Researcher: The target is succinate dehydrogenase assembly factor 2 from Teredinibacter turnerae: MDINRLRWASRRGMLELDLVLLPFLENHFHSLNAEDQRFFETLLECEDQDLFNWFLRKNLPDDENLRRIVTIILSHTGLQDGR

The starting nanobody, numbered sequentially, is: EVQLQASGGGFVQPGGSLRLSCAASGSTLSNYGVGWFRQAPGKEREFVSAIASARYPESYYADSVKGRFTISRDNSKNTVYLQMNSLRAEDTATYYCAPKRKGAISLSYAYWGQGTQVTVSS

Modeller: Every structure and binding outcome here is computed, not measured.

Researcher: If we swap in K100V, does the binder hold on any differently?

Modeller: Yes, its predicted hold is far weaker, with no reliable pose. In CDR3, Lys100 packs against the target's Trp8 and Ala9 and hydrogen-bonds to the Arg11 backbone. Valine probably lacks the necessary reach and polar tip.

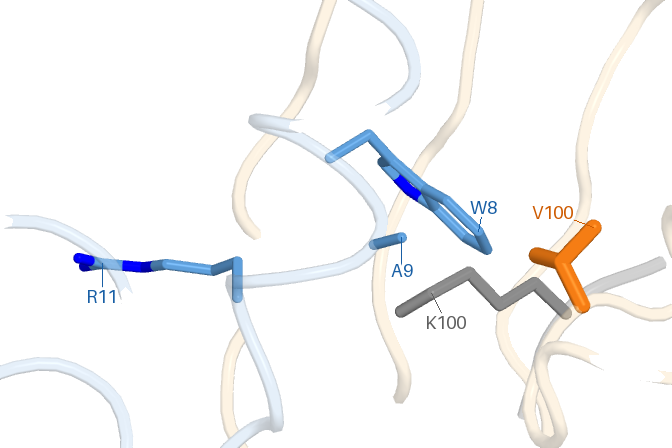
K100V is shown with the old side chain gray, the new one orange, and target Trp8, Ala9 and Arg11 blue. Here and below, any dashes link polar atoms that lie close in one sampled model; some don't hold up in repeat predictions, and the text doesn't count them.

Researcher: Do I51V and E58D in CDR2 improve complementarity?

Modeller: No, predicted binding is essentially unchanged. Either residue at 51 only grazes target Trp8. The shorter Asp58 keeps the salt bridge to target Arg11 but loses the packing against it.

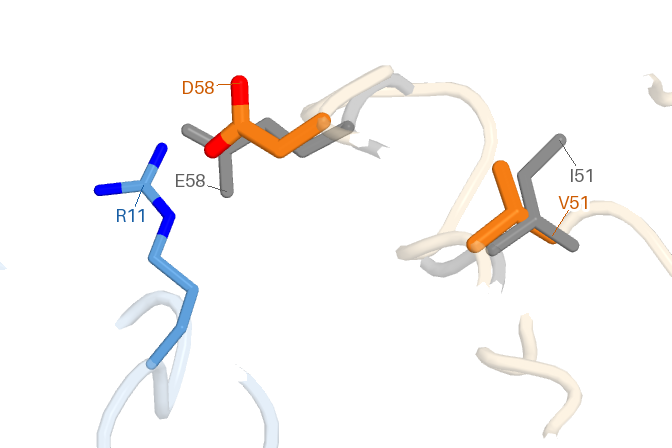
I51V and E58D are shown with target Arg11.

Researcher: Is the CDR3 mutant with G103H and S106K worse than the best design so far?

Modeller: No, they're predicted to be comparable. His103 rests against target Glu47 and Lys106 brushes Glu45, while the binder's Tyr56 loses its hydrogen bond to the target's Gly13 backbone. These changes may offset each other.

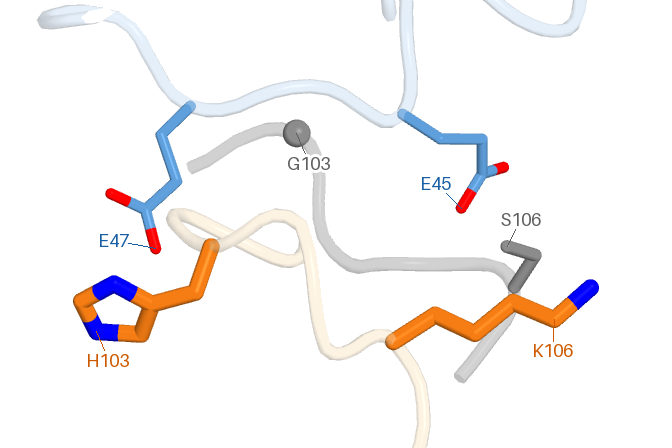
G103H and S106K appear with target Glu45 and Glu47, the old binder laid onto the new pose.

Researcher: Is binding impaired by V34L and G35W in CDR1?

Modeller: Yes, severely in the prediction, and no credible pose emerges. Both original residues lightly touch target Trp8. Tryptophan in place of glycine may crowd it, though neither substitution is isolated.

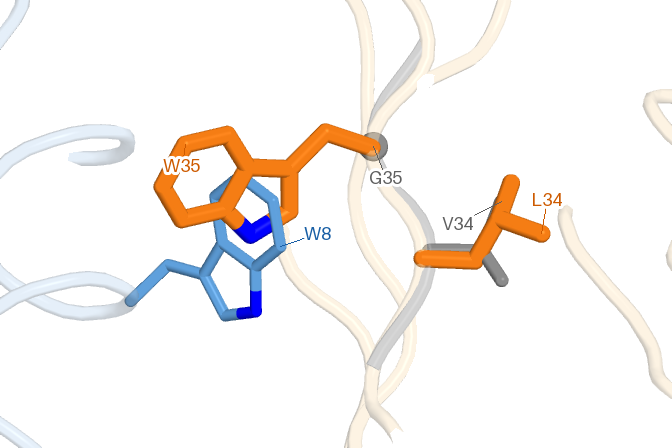
V34L and G35W appear with target Trp8, the mutant laid onto the earlier pose.

Researcher: Do G33F and V34I in CDR1 change the hold?

Modeller: Yes, the modelled hold is far weaker, without a dependable pose. Gly33 also skims target Trp8, so a phenylalanine ring might not fit there.

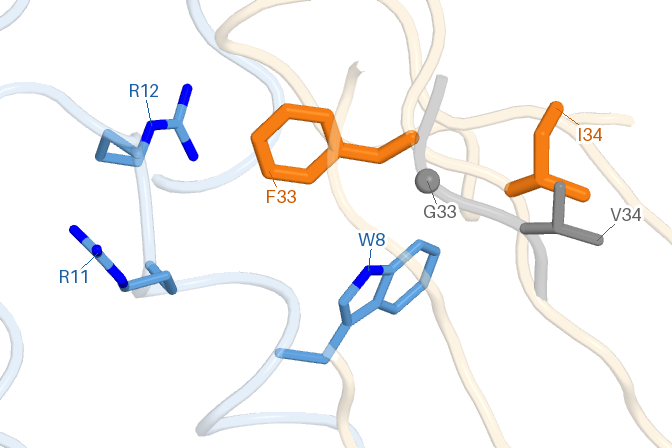
G33F and V34I are shown with target Trp8, Arg11 and Arg12.

Researcher: Do V34Y and Y109A improve the fit?

Modeller: No, computed binding stays about level. Tyr34 grazes target Trp8 as valine does, so this position can accept bulk. Ala109 in CDR3 gives up a hydrogen bond to target Arg5, while the binder's Tyr56 gains packing on target Arg11.

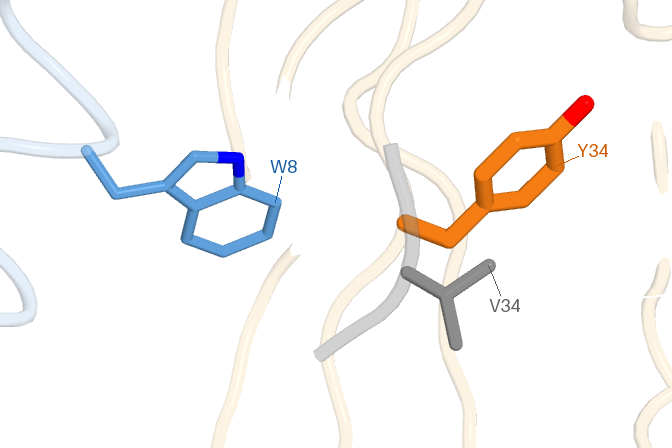
V34Y is shown with target Trp8.

Researcher: Is V34Y with S106D worse?

Modeller: Yes, it's predicted to be worse, and the pose is uncertain. Ser106 has no stable contact to lose. Since Tyr34 is tolerated in the previous mutant, I suspect Asp106, perhaps repelled by target Glu45.

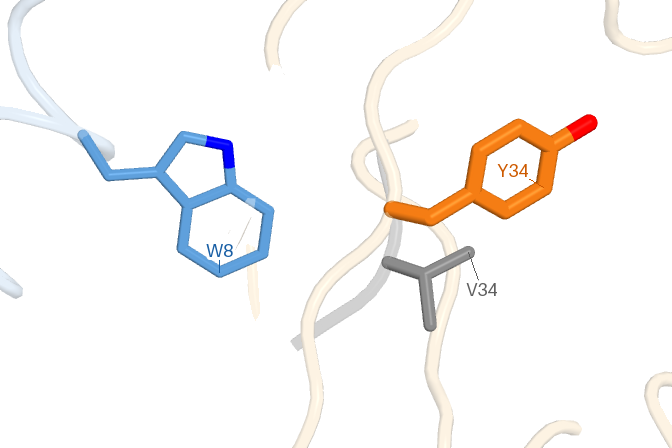
V34Y is shown with target Trp8.

Researcher: Is binding impaired by K102G and I105V in CDR3?

Modeller: No, the prediction has it preserved. Lys102 only skirts the target, as does glycine, and Val105 still packs on target Trp8. Elsewhere, the binder's Phe47 stops packing on Trp8, and Tyr56 replaces Glu58 in packing on target Arg11.

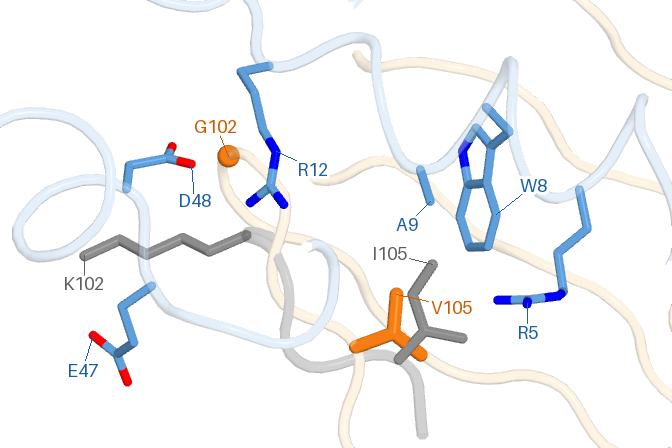
K102G and I105V appear with target Arg5, Trp8, Ala9, Arg12, Glu47 and Asp48.

Researcher: With G33T and Y56L, does it hold on differently?

Modeller: Yes, the predicted grip is far poorer, with no trustworthy pose. Leucine cannot make Tyr56's hydrogen bond from CDR2 to target Gly13, and threonine adds bulk near target Trp8. Either could be responsible.

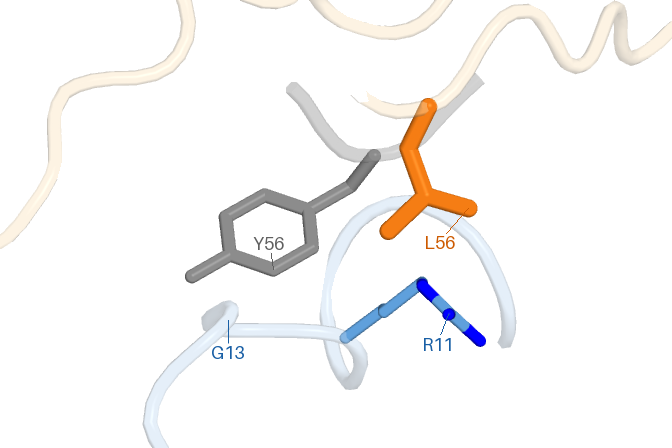
Y56L is shown with target Arg11 and Gly13.

Researcher: Do Y56H and K100I improve complementarity?

Modeller: No, modelled binding is much worse, and no convincing pose remains. Like valine, Ile100 cannot reproduce lysine's hydrogen bond to target Arg11. That may be enough, leaving His56's effect unknown.

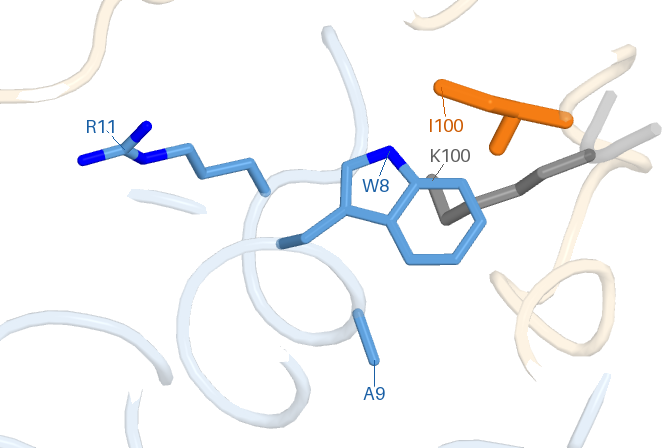
K100I is shown with target Trp8, Ala9 and Arg11.

Researcher: Is the CDR2 mutant with A52N and Y56I worse?

Modeller: No, it's predicted to be better, and becomes the best design so far. Asn52 brushes target Trp8 and Arg11, where alanine has no lasting contact. Ile56 loses tyrosine's contacts with target Gly13, and the binder's Glu58 stops packing on Arg11. The contacts don't explain the gain, but the Gly13 hydrogen bond appears dispensable.

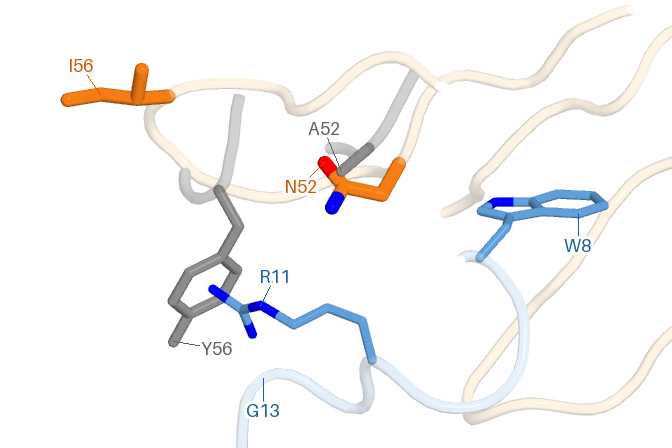
A52N and Y56I are shown with target Trp8, Arg11 and Gly13.

Researcher: On that new base, is binding impaired by R101Y?

Modeller: No, computed binding is preserved. Neither side chain at this CDR3 position engages the target consistently, and we keep Arg101.

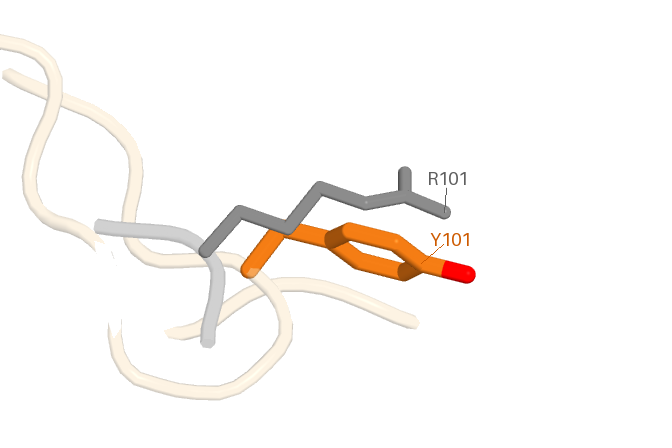
R101Y is shown, with no target residue close enough to draw.

Researcher: Does E58D alone change the hold?

Modeller: Yes, it's predicted to hold on better, so we keep it. The salt bridge to target Arg11 persists, and the binder gains hydrogen bonds to target Trp8 from Asn52, Lys100 and the Ile51 backbone. The shorter acid may let the binder settle closer. Its earlier neutral result comes with Val51, Ala52 and Tyr56, so its neighbours probably matter.

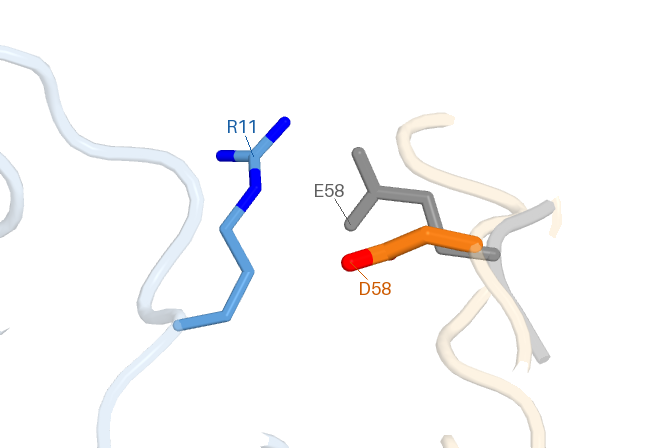
E58D is shown with target Arg11.

Researcher: Do D58E and K102G improve the fit?

Modeller: No, predicted binding worsens sharply, with no reliable pose. Restoring glutamate undoes the last gain, and glycine may loosen CDR3 near target Arg12 and Asp48. Each residue is tolerated in earlier designs, so the size of the drop is unexplained.

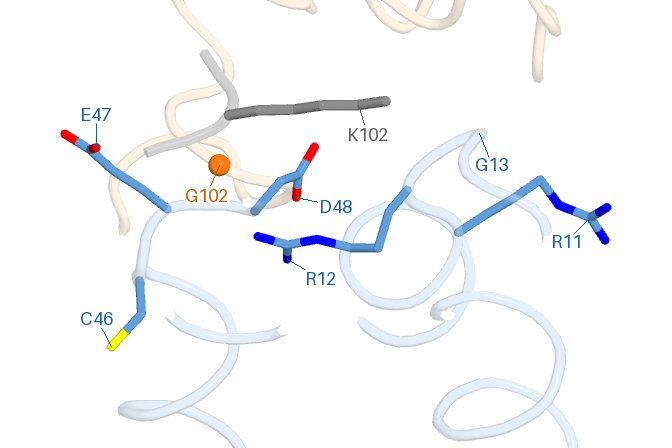
K102G appears with target Arg11, Arg12, Gly13, Cys46, Glu47 and Asp48.

Researcher: Is N52A with D58E worse than the best design so far?

Modeller: Yes, far worse in the prediction. Glu58 keeps its salt bridge and packs on target Arg11, but the hydrogen bonds from binder positions 51 and 52 to target Trp8 disappear. That suggests they matter more than the added packing.

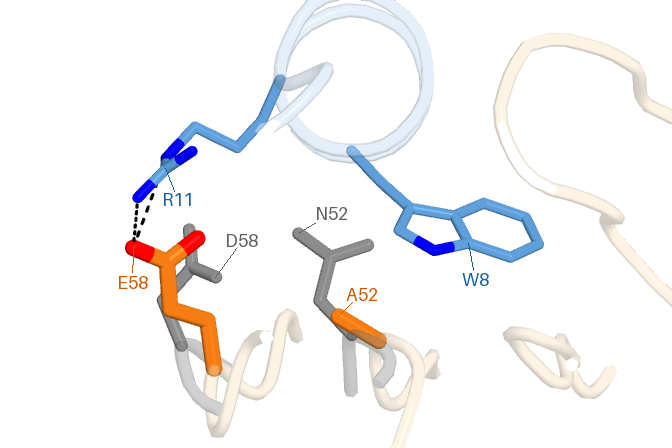
N52A and D58E are shown with target Trp8 and Arg11.

Researcher: Is binding impaired by R101Y and K102P?

Modeller: Not at all; it's predicted to be enhanced, and both carry forward. Tyr101 now hydrogen-bonds to and packs against target Arg12. Pro102 merely brushes target Glu45, and the binder's Ser106 gains packing on target Glu41. Proline may stiffen CDR3 and position the tyrosine, although Asp58 is also new since the lone R101Y mutant.

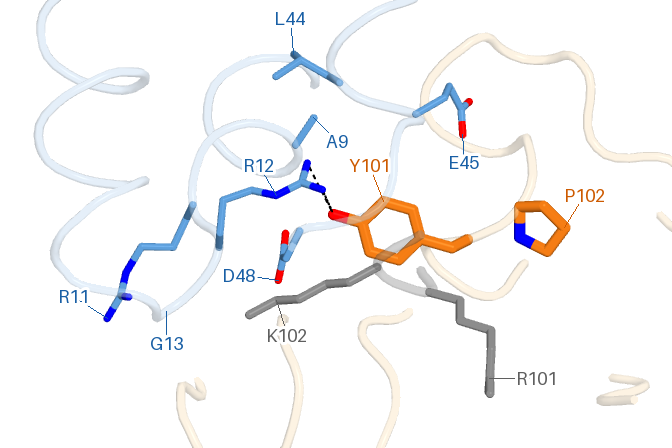
R101Y and K102P appear with target residues including Arg12 and Glu45.

Researcher: Do V34Y and Y101Q change the hold?

Modeller: Yes, the modelled hold is far weaker. Gln101 loses both interactions with target Arg12, while Tyr34 still only grazes target Trp8. The binder's Phe37 gains packing on Trp8, but that apparently cannot make up for the missing ring at 101.

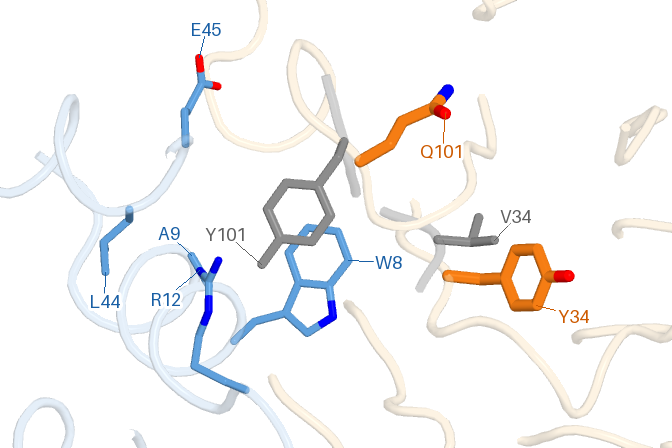
V34Y and Y101Q appear with target Trp8, Ala9, Arg12, Leu44 and Glu45.

Researcher: Which design is best overall?

Modeller: The one carrying A52N, Y56I, E58D, R101Y and K102P, predicted to bind far better than the start, with a confidently modelled interface: EVQLQASGGGFVQPGGSLRLSCAASGSTLSNYGVGWFRQAPGKEREFVSAINSARIPDSYYADSVKGRFTISRDNSKNTVYLQMNSLRAEDTATYYCAPKYPGAISLSYAYWGQGTQVTVSS

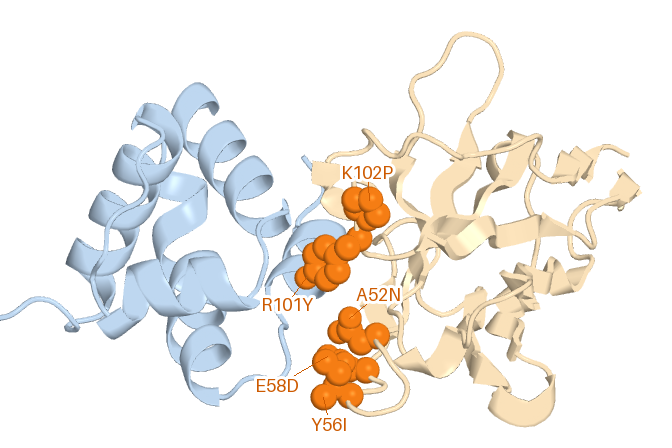
The final complex shows the target pale blue, the binder pale orange and the changed side chains as orange spheres.

Researcher: What does this target want from a binder?

Modeller: The predictions favor surrounding the target's helical Trp8 with packing from the binder's Phe47, Ala50, Tyr60 and Lys100, plus hydrogen bonds from Asn52, Lys100 and the Ile51 backbone. The framework's Tyr61, Asp63 and Lys66 hydrogen-bond to target Asn4.

On the target's adjoining loop, they favor a short acid at binder position 58 for Arg11, with Ile56 packing alongside, and tyrosine at 101, paired with Pro102, for Arg12. Further along CDR3, Gly103, Ile105 and Ser106 hydrogen-bond to target Glu45.

They disfavor replacing the binder's long, polar Lys100 with a branched hydrophobic residue. Larger side chains at binder positions 33 and 35 and an acid at 106 also look risky, though those appear only in double mutants.